Designing a minibinder against an IS200-like transposase domain

A tryptophan in a loop is the most distinctive residue of this site on the transposase IS200-like domain-containing protein. Nearby lie prolines, other hydrophobic side chains and a few charged ones. The binder has 67 residues and meets the site with two helices.

The target sequence: MTSERYRITDDAHVYFVTYSIVEWLPVFVSEKACRIVTDSLNFCHQKKHLRTNAFVIMPTHLHAIFFDAQFNNERLKRSLTDFRKFTGRTLSDFCGSHMPKCFTETLKAAATADRERRFWQPSRHPVALQTEPFWRQKLDYLHENPCRKGLVKRAADWRFSSAAYFVSDRAEQCDVEISAIDW

The starting binder: DLELIIRMFAIMLIEAERMLKRMDDSDGDDDDDDDREEEKEEIRKKIKILRKLLKELKKEIKEDDDD

A model of the two together, with the target as the first chain:
Amino acid sequence: MTSERYRITDDAHVYFVTYSIVEWLPVFVSEKACRIVTDSLNFCHQKKHLRTNAFVIMPTHLHAIFFDAQFNNERLKRSLTDFRKFTGRTLSDFCGSHMPKCFTETLKAAATADRERRFWQPSRHPVALQTEPFWRQKLDYLHENPCRKGLVKRAADWRFSSAAYFVSDRAEQCDVEISAIDW
Amino acid sequence: DLELIIRMFAIMLIEAERMLKRMDDSDGDDDDDDDREEEKEEIRKKIKILRKLLKELKKEIKEDDDD
């Protein structure tokens, strides 16, 4: 897996997001659930315009740094909406077939008028990472989260994370095709 | 899978309770007292939800053999 590299210009930004599961259900303790997310990110990389600079899948939420392959902010908004819609539907189905009944009951209780289930909490606006130091701060925050939560001793030991890629420059140690950024 | 899920809920509950205690024991930012109380209330709500879910999950295990 080779990483694509993208140069940041004055008008180009990358965006930090956090997507939390409704009621903090720990769906991502399941490796199959994590693979729904990583497969979707790789599909977006290969067939769409959404690019992943960094990510970590926590048991209850996803942190990521995303951007559009051509830095088109309106297309990025649509891509993020589509990603959440597809993964939310697929992960809701996963819960129905693979998780305790209370998970699906919780997703149904969280749903609003036009939906039978809601998987993701309403998202806040993506945070624009306008400088290299701010990007570094968020990158470190993202990668160290499993350590702060006591899940692993070293960030690079967390399987569903870009941390190992950034430490070793070895693309094969990451389940998601990472798009590198030059500042 | 079920035992791991229970352990994860328990860890999340312990972490939320510790976070609330730290917020009660430490000085907050002086200009954010109302925001800090809103944060504490969100954590209390999370704790209540986690306790409810953990209880429901344990009940499912006792009544069903992990169908």
């Amino acid at each position: 897996m080779t990483s694509e590299r993208y140069r940041i210009t004055d008008d180009a930004h990358v965006y930090f997001v956090t997507y939390s599961i409704v009621e903090w259900l720990p769906v991502f303790v399941s490796e199959k659930a994590c693979r729904i997310v990583t497969d979707s990110l790789n599909f977006c990389h290969q067939k769409k315009h959404l690019r992943t600079n960094a990510f970590v899948i926590m048991p209850t939420h996803l942190h990521a740094i995303f951007f559009d392959a051509q830095f088109n902010n309106e297309r990025l908004k649509r891509s993020l909406t589509d990603f959440r819609k597809f993964t939310g539907r697929t992960l809701s189905d996963f819960c129905g077939s693979h998780m305790p009944k209370c998970f699906t009951e919780t997703l149904k209780a969280a749903a609003t008028a036009d939906r039978e289930r809601r998987f993701w909490q309403p998202s806040r606006h993506p945070v624009a990472l306008q400088t290299e130091p701010f990007w570094r701060q968020k990158l470190d925050y993202l990668h160290e989260n499993p350590c702060r939560k006591g899940l692993v001793k070293r960030a690079a030991d967390w399987r569903f994370s870009s941390a190992a890629y950034f430490v070793s420059d070895r693309a094969e140690q990451c389940d998601v095709e990472i798009s590198a950024i030059d500042w | 899978d079920l035992e791991l899920i229970i352990r994860m809920f328990a860890i999340m509950l312990i972490e939320a309770e510790r976070m609330l205690k730290r917020m009660d024991d430490s000085d907050g930012d002086d200009d954010d007292d109302d925001d800090r109380e809103e944060e504490k209330e969100e954590i209390r709500k999370k704790i209540k939800i986690l306790r409810k879910l953990l209880k429901e999950l344990k009940k499912e295990i006792k009544e069903d053999d992990d169908d």

Every structure and every effect on binding here comes from prediction, so each is a plausible estimate and none is a measurement. Each round alters the best design so far. Substitutions are always in the binder, and the residues they touch belong to the target.

What happens when Phe9 goes to Glu, Leu53 to Gly and Leu57 to Glu? Phe9 rests on the target's Pro26 and Phe103, Leu53 on Leu25, and Leu57 on Pro100. Predicted affinity is far lower, and the binder finds no reliable position. Charges probably suit these hydrophobic surfaces poorly, and glycine may also weaken the second helix.

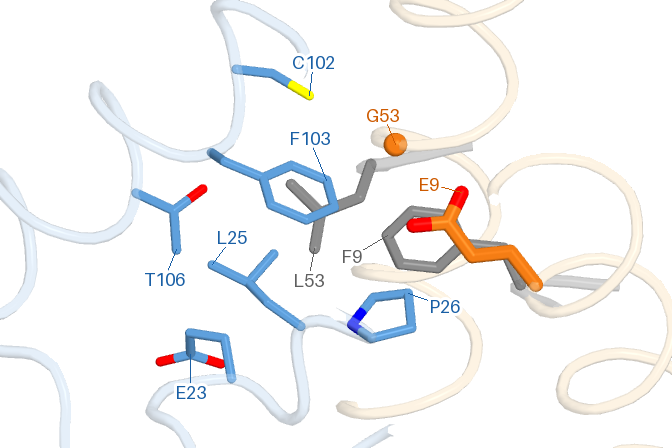
Phe9 to Glu and Leu53 to Gly near the target's Leu25, Pro26 and Phe103, with old side chains gray, new ones orange and target residues blue. These views use one predicted model apiece and draw its polar contacts as dashes; the text follows the consensus of the predictions, so the two can differ.

What about Phe9 to Arg, with Asp64 to His? Phe9 covers Pro26 and Phe103, while Asp64 has no lasting contact. The pair is predicted to diminish binding greatly, leaving the placement uncertain. The likelier cause is again a charge replacing the ring at position 9.

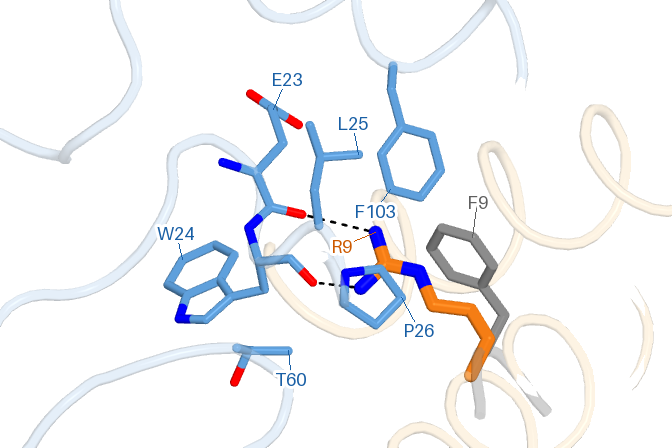
Phe9 to Arg near the target's Pro26 and Phe103.

How do Ile11 to Leu, Ile49 to Met and Glu56 to Gln fare? Ile11 has no steady partner, Ile49 touches Glu23, and Glu56 lies near the target's similarly charged Glu105. Predicted affinity is higher, and all three are kept. Met49 stays against Glu23, Gln56 grazes Cys102, and the binder's Ile5 now reaches Met99. Relief of charge repulsion is a plausible contributor.

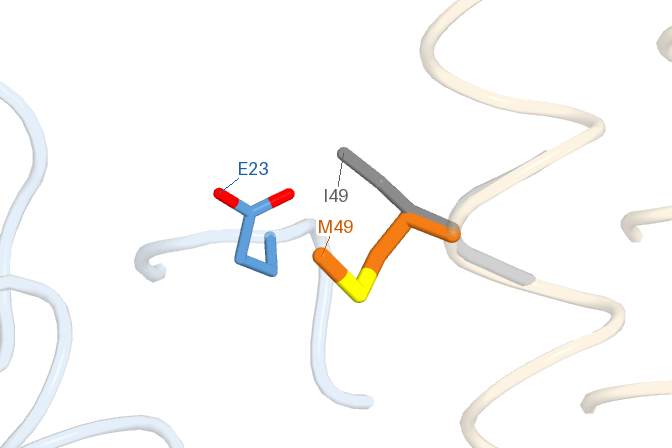
Ile49 to Met beside the target's Glu23.

What follows from Leu2 to Gln, Leu53 to Gln and Glu60 to Gln? Leu2 touches Pro100, and Leu53 brushes Leu25 and Thr106. Glu60 lies against Pro100 and Lys101 and hydrogen-bonds to the backbone of Lys101 and Cys102. Predicted affinity is much lower, with no dependable bound arrangement. Losing hydrophobic cover and a charged hydrogen-bond acceptor could both matter.

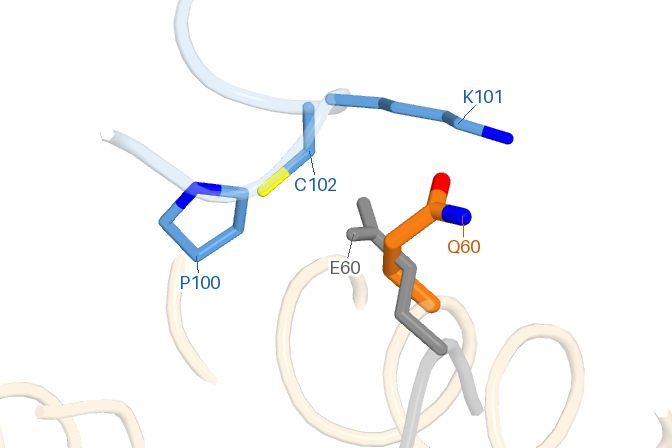
Glu60 to Gln beside the target's Pro100, Lys101 and Cys102.

And Leu53 to Ser, with Glu63 to Lys? Leu53 only skims Leu25 and Thr106, and Glu63 makes no regular contact. This is predicted to diminish binding sharply, and no clear docking emerges. Such light contacts hardly explain the loss, but Leu53 may also support the binder's own fold.

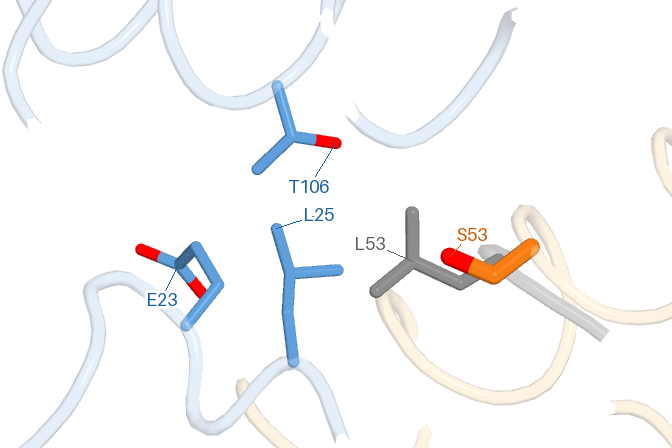
Leu53 to Ser near the target's Leu25 and Thr106.

What do Met19 to Asp and Leu50 to Phe do? Neither original residue touches the target consistently. The round is predicted to boost binding, and both substitutions carry forward. Phe50 meets the target's Trp24 and Asp19 has no steady partner, while the binder's Met8 loses Val29 and Met12 loses Trp24. Contact between aromatic rings may outweigh those losses.

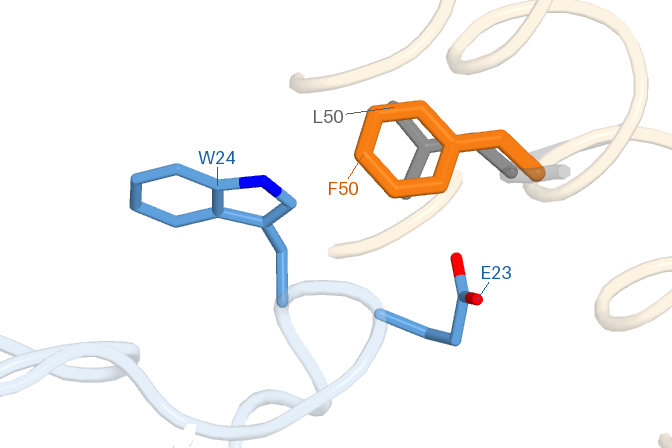
Leu50 to Phe beside the target's Glu23 and Trp24.

How does the binder take Met8 to Ile and Glu60 to Gln? Met8 lies on Pro26 and Pro59, and Glu60 bonds to the backbone of Lys101 and Cys102. Predicted affinity is lower. Ile8 keeps both prolines and adds Val29, but Gln60 loses the hydrogen bonds and merely brushes Pro100 and Lys101. This suggests that a carboxylate suits those backbone NH groups better than a neutral amide.

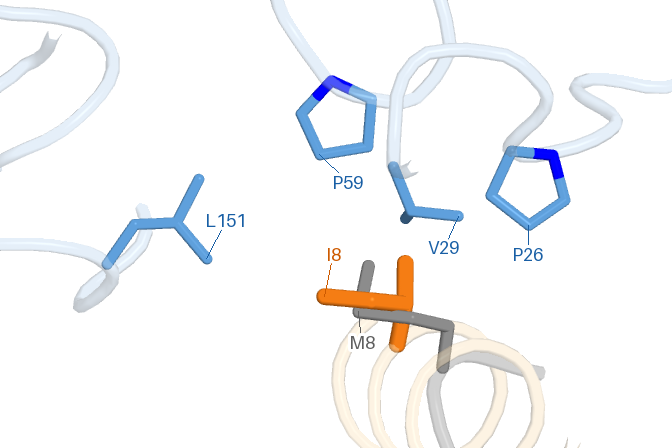
Met8 to Ile among the target's Pro26, Val29, Pro59 and Leu151.

What comes of Leu4 to Ala, Met12 to Phe and Leu57 to Val? Leu4 touches Val29, Met12 touches Pro26 and Thr60, and Leu57 touches Pro100 and Cys102. Together they are predicted to diminish binding greatly. Ala4 loses Val29 and Val57 loses Cys102, although Phe12 adds Pro59 and the binder's Met8 and Leu53 settle against Val29 and Leu25. Alanine may be too short, or the ring too rigid for methionine's place.

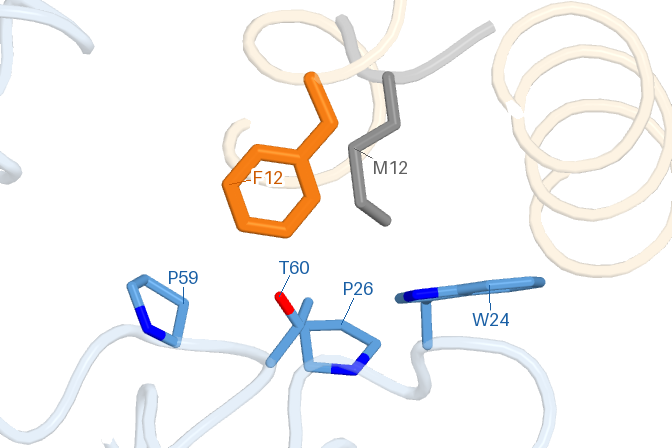
Met12 to Phe near the target's Trp24, Pro26, Pro59 and Thr60.

What if Ile5 goes to Lys and Met12 to Ile? Ile5 sits against Pro100 and Phe103, and Met12 against Pro26 and Thr60. Predicted affinity is far lower, and the binder's position becomes doubtful. Lysine would bring a charge onto a hydrophobic patch, and branched isoleucine may fit less well than flexible methionine.

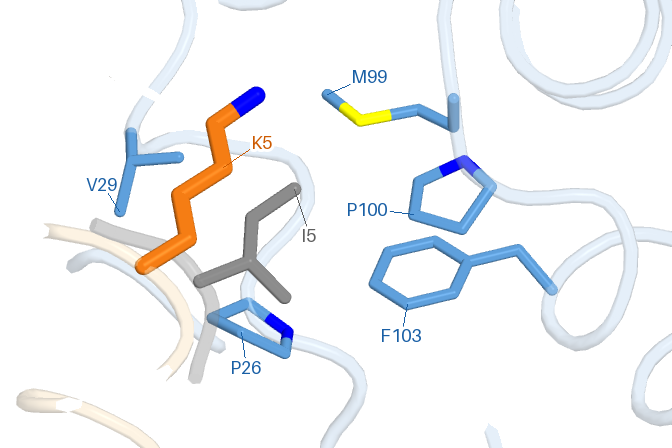
Ile5 to Lys, laid onto the earlier design's pose, near the target's Pro100 and Phe103.

Where do Leu4 to Val and Glu15 to Asn lead? Leu4 contacts Val29, and Glu15 forms a salt bridge with the target's Lys149. They are predicted to boost binding, and both stay. Val4 keeps Val29, and Asn15 hydrogen-bonds to the backbone of Lys149. The binder's Met8 regains Val29, and both Met8 and Leu11 reach Leu151. The shorter side chains may let the first helix sit more snugly.

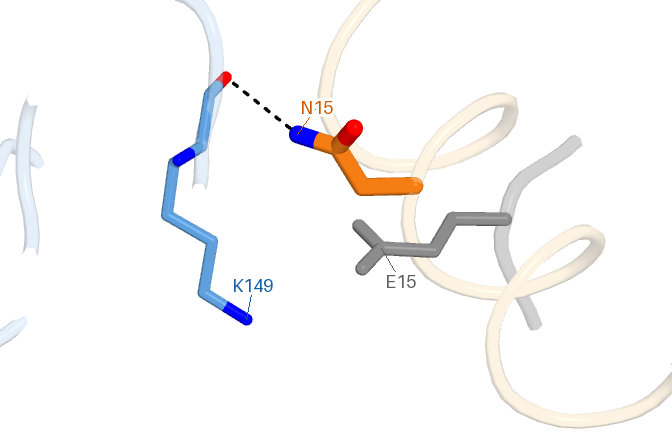
Glu15 to Asn beside the target's Lys149.

How about Ile5 to Val, Phe9 to Leu and Met12 to Val? Ile5 touches Met99, Pro100 and Phe103, Phe9 touches Pro26 and Phe103, and Met12 touches Pro26 and Thr60. Predicted affinity is much lower, and the binder shifts. Val5 only grazes Val29 and Met99, Leu9 keeps just Pro26, and Val12 moves to Pro59. The binder's Met8 loses Pro26, Pro59 and Leu151, while Asn15 gains Gly150 and Glu42 gains Trp24. All three replacements are hydrophobic, so size and shape seem to matter too.

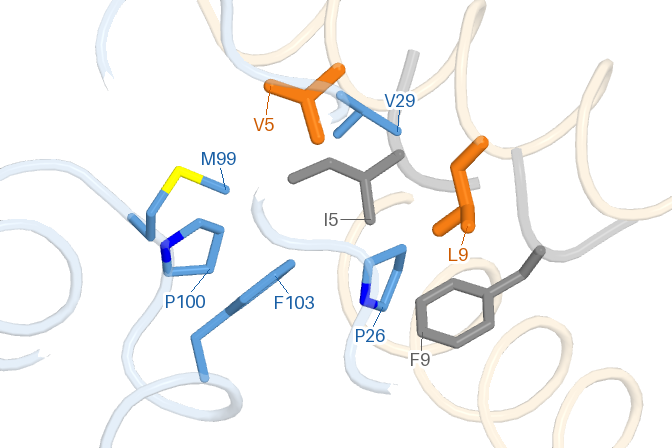
Ile5 to Val and Phe9 to Leu near the target's Pro26, Pro100 and Phe103.

What is the effect of Lys46 to Glu and Glu60 to Asp? Lys46 lies along Trp24, and Glu60 bonds to the backbone of Lys101 and Cys102. The pair is predicted to diminish binding severely, with no trustworthy placement. Aspartate may fall short of that backbone, and a negative charge may sit badly by the tryptophan ring and the target's Glu23.

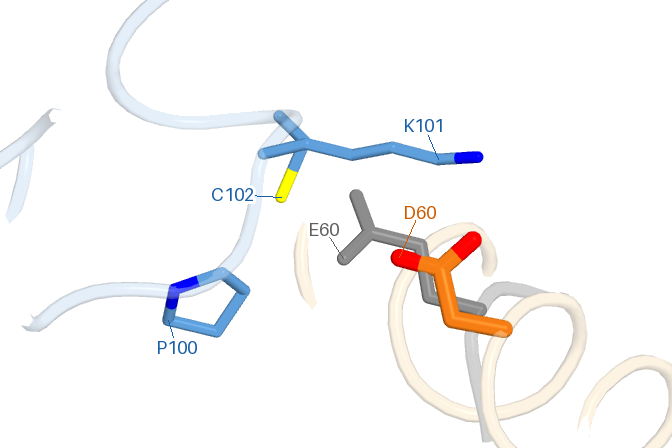
Glu60 to Asp beside the target's Pro100, Lys101 and Cys102.

What happens with Gln56 to Arg and Ile61 to Tyr? Gln56 touches Cys102, and Ile61 has no stable contact. Predicted affinity is far lower. Arg56 keeps Cys102 and gains a salt bridge with Glu105, Tyr61 finds no partner, and the binder's Leu11 loses Leu151. These contacts do not explain so large a drop.

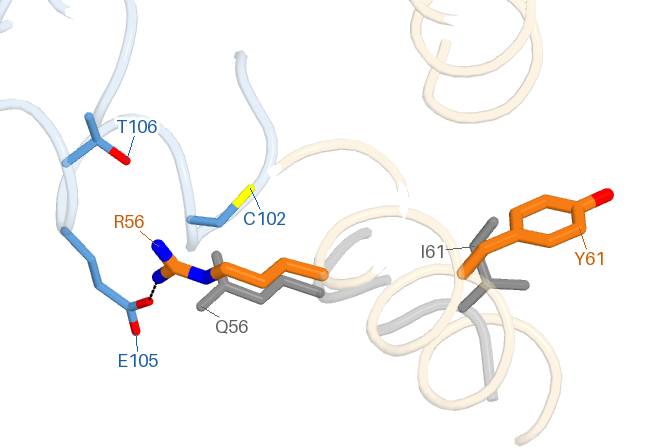
Gln56 to Arg and Ile61 to Tyr near the target's Cys102, Glu105 and Thr106.

And Phe50 to Arg, with Gln56 to Phe? Phe50 rests against Trp24, and Gln56 against Cys102. This round is predicted to diminish binding greatly, and the docking is unresolved. Arginine may be a poor stand-in for the ring beside Trp24, and phenylalanine may crowd position 56.

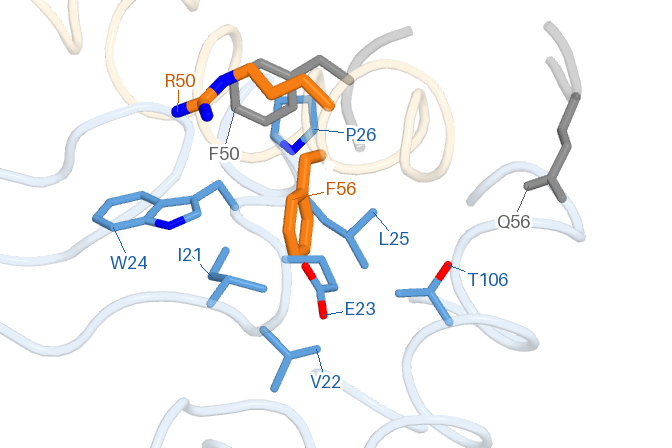
Phe50 to Arg and Gln56 to Phe, laid onto the earlier design's pose, near the target's Trp24, Leu25 and Thr106.

What about Ile5 to Lys, this time with Leu11 to Phe? Ile5 contacts Met99, Pro100 and Phe103, and Leu11 contacts Leu151. Predicted affinity is much lower, without a convincing bound position. Both rounds with Lys5 end this way, which casts suspicion on the charge, though neither tests it alone.

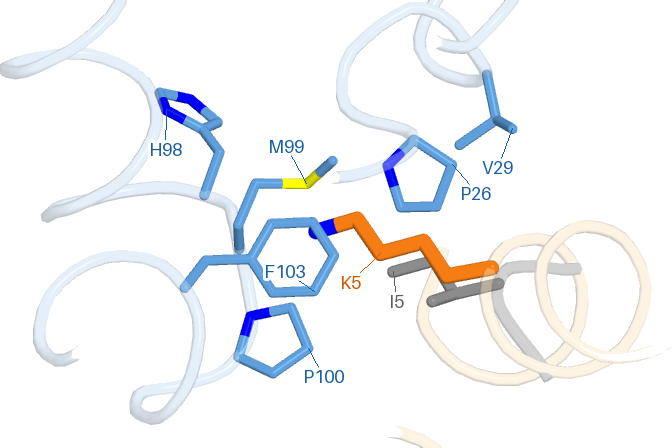
Ile5 to Lys, laid onto the earlier design's pose, near the target's Met99, Pro100 and Phe103.

How do Leu2 to Phe and Lys45 to Tyr turn out? Leu2 lies on Pro100, and Lys45 has no steady partner. Predicted affinity is higher, and both are kept. Phe2 stays on Pro100, while Tyr45 lies against Glu23 and Trp24 and hydrogen-bonds to Glu23. The binder's Glu42 also meets Trp24 and forms a salt bridge with Arg124. Aromatic rings often pair well with proline and tryptophan, so either substitution could contribute.

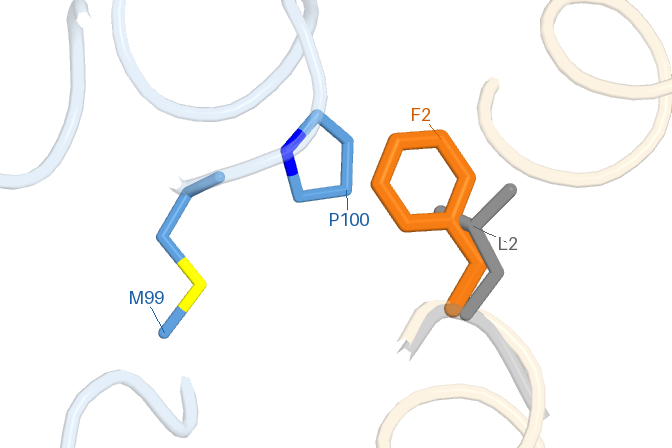
Leu2 to Phe beside the target's Met99 and Pro100.

What results from Phe2 to Ala and Leu57 to Arg? Both original residues touch Pro100. The change is predicted to diminish binding sharply, and the binder has no settled position. The proline probably loses hydrophobic cover from both helices at once.

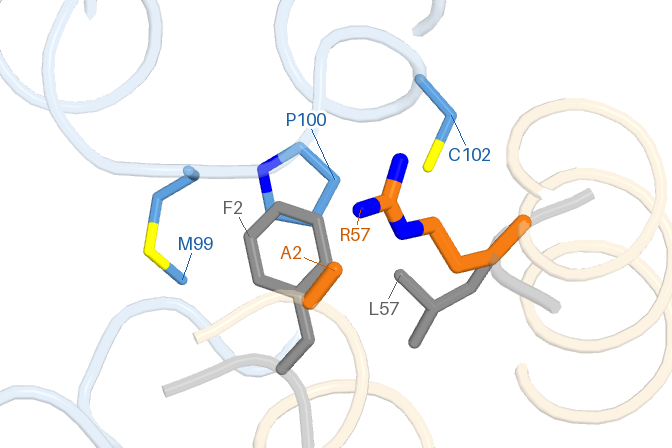
Phe2 to Ala and Leu57 to Arg near the target's Met99, Pro100 and Cys102.

What do Met8 to Thr and Leu57 to Val bring? Met8 touches Pro26, Val29, Pro59 and Leu151, and Leu57 touches Pro100. Predicted affinity is about the same, and neither is kept. Thr8 retains all but Leu151, and Val57 still reaches Pro100. The binder's Asp19 loses a salt bridge it had formed with Lys149, and Glu42 loses Trp24 and Arg124. The main hydrophobic contacts survive, which may explain the tolerance and suggests that Val57 was not the chief problem alongside Ala4 and Phe12.

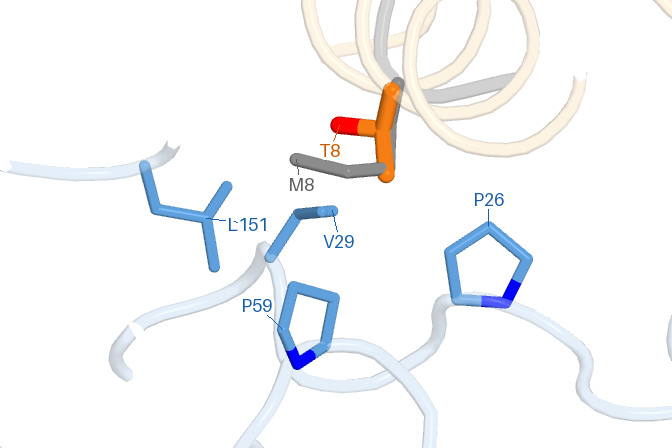
Met8 to Thr among the target's Pro26, Val29, Pro59 and Leu151.

The best design overall comes from the round that introduced Phe2 and Tyr45, and it also carries Val4, Leu11, Asn15, Asp19, Met49, Phe50 and Gln56. Its predicted affinity is far higher than the starting binder's, and its interface is modelled with confidence.

Its sequence: DFEVIIRMFALMLINAERDLKRMDDSDGDDDDDDDREEEKEEIRYKIKMFRKLLKQLKKEIKEDDDD

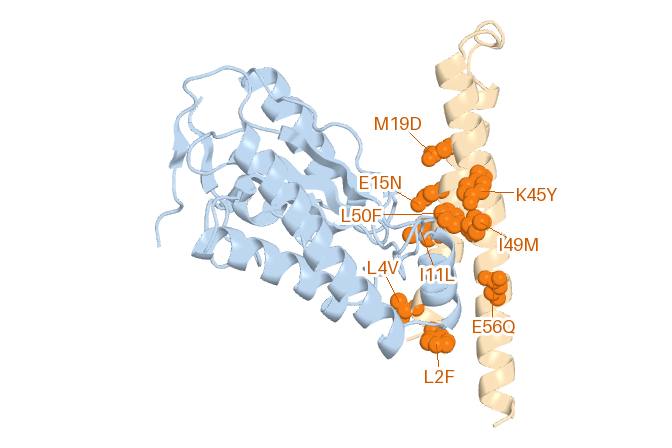
The final complex, with the target pale blue, the binder pale orange and side chains that differ from the start as orange spheres.

So what does this target want? Since substitutions always came in groups, each preference is an inference. The predictions favor a hydrophobic face on the first helix, with Ile5, Phe9 and Met12 covering the target's Pro26, Thr60, Pro100 and Phe103. Beside them, Val4, Met8 and Leu11 cover Val29 and Leu151, and position 8 seems to tolerate a smaller residue. Phe2 and Leu57 flank the target's Pro100, while Leu53 lies on Leu25. Around the target's Trp24 and Glu23, the predictions favor aromatic Tyr45 and Phe50 alongside Lys46 and Met49.

Among polar contacts, they favor Glu60, with the length and charge to bond to the backbone of the target's Lys101 and Cys102, as well as Asn15 at Lys149 and neutral Gln56 near Glu105. They argue against charges at binder positions 5, 9, 50 and 57, against glycine or polar residues at 53, against shrinking 5, 9 and 12 together, and against trading Glu60 for Gln or Asp.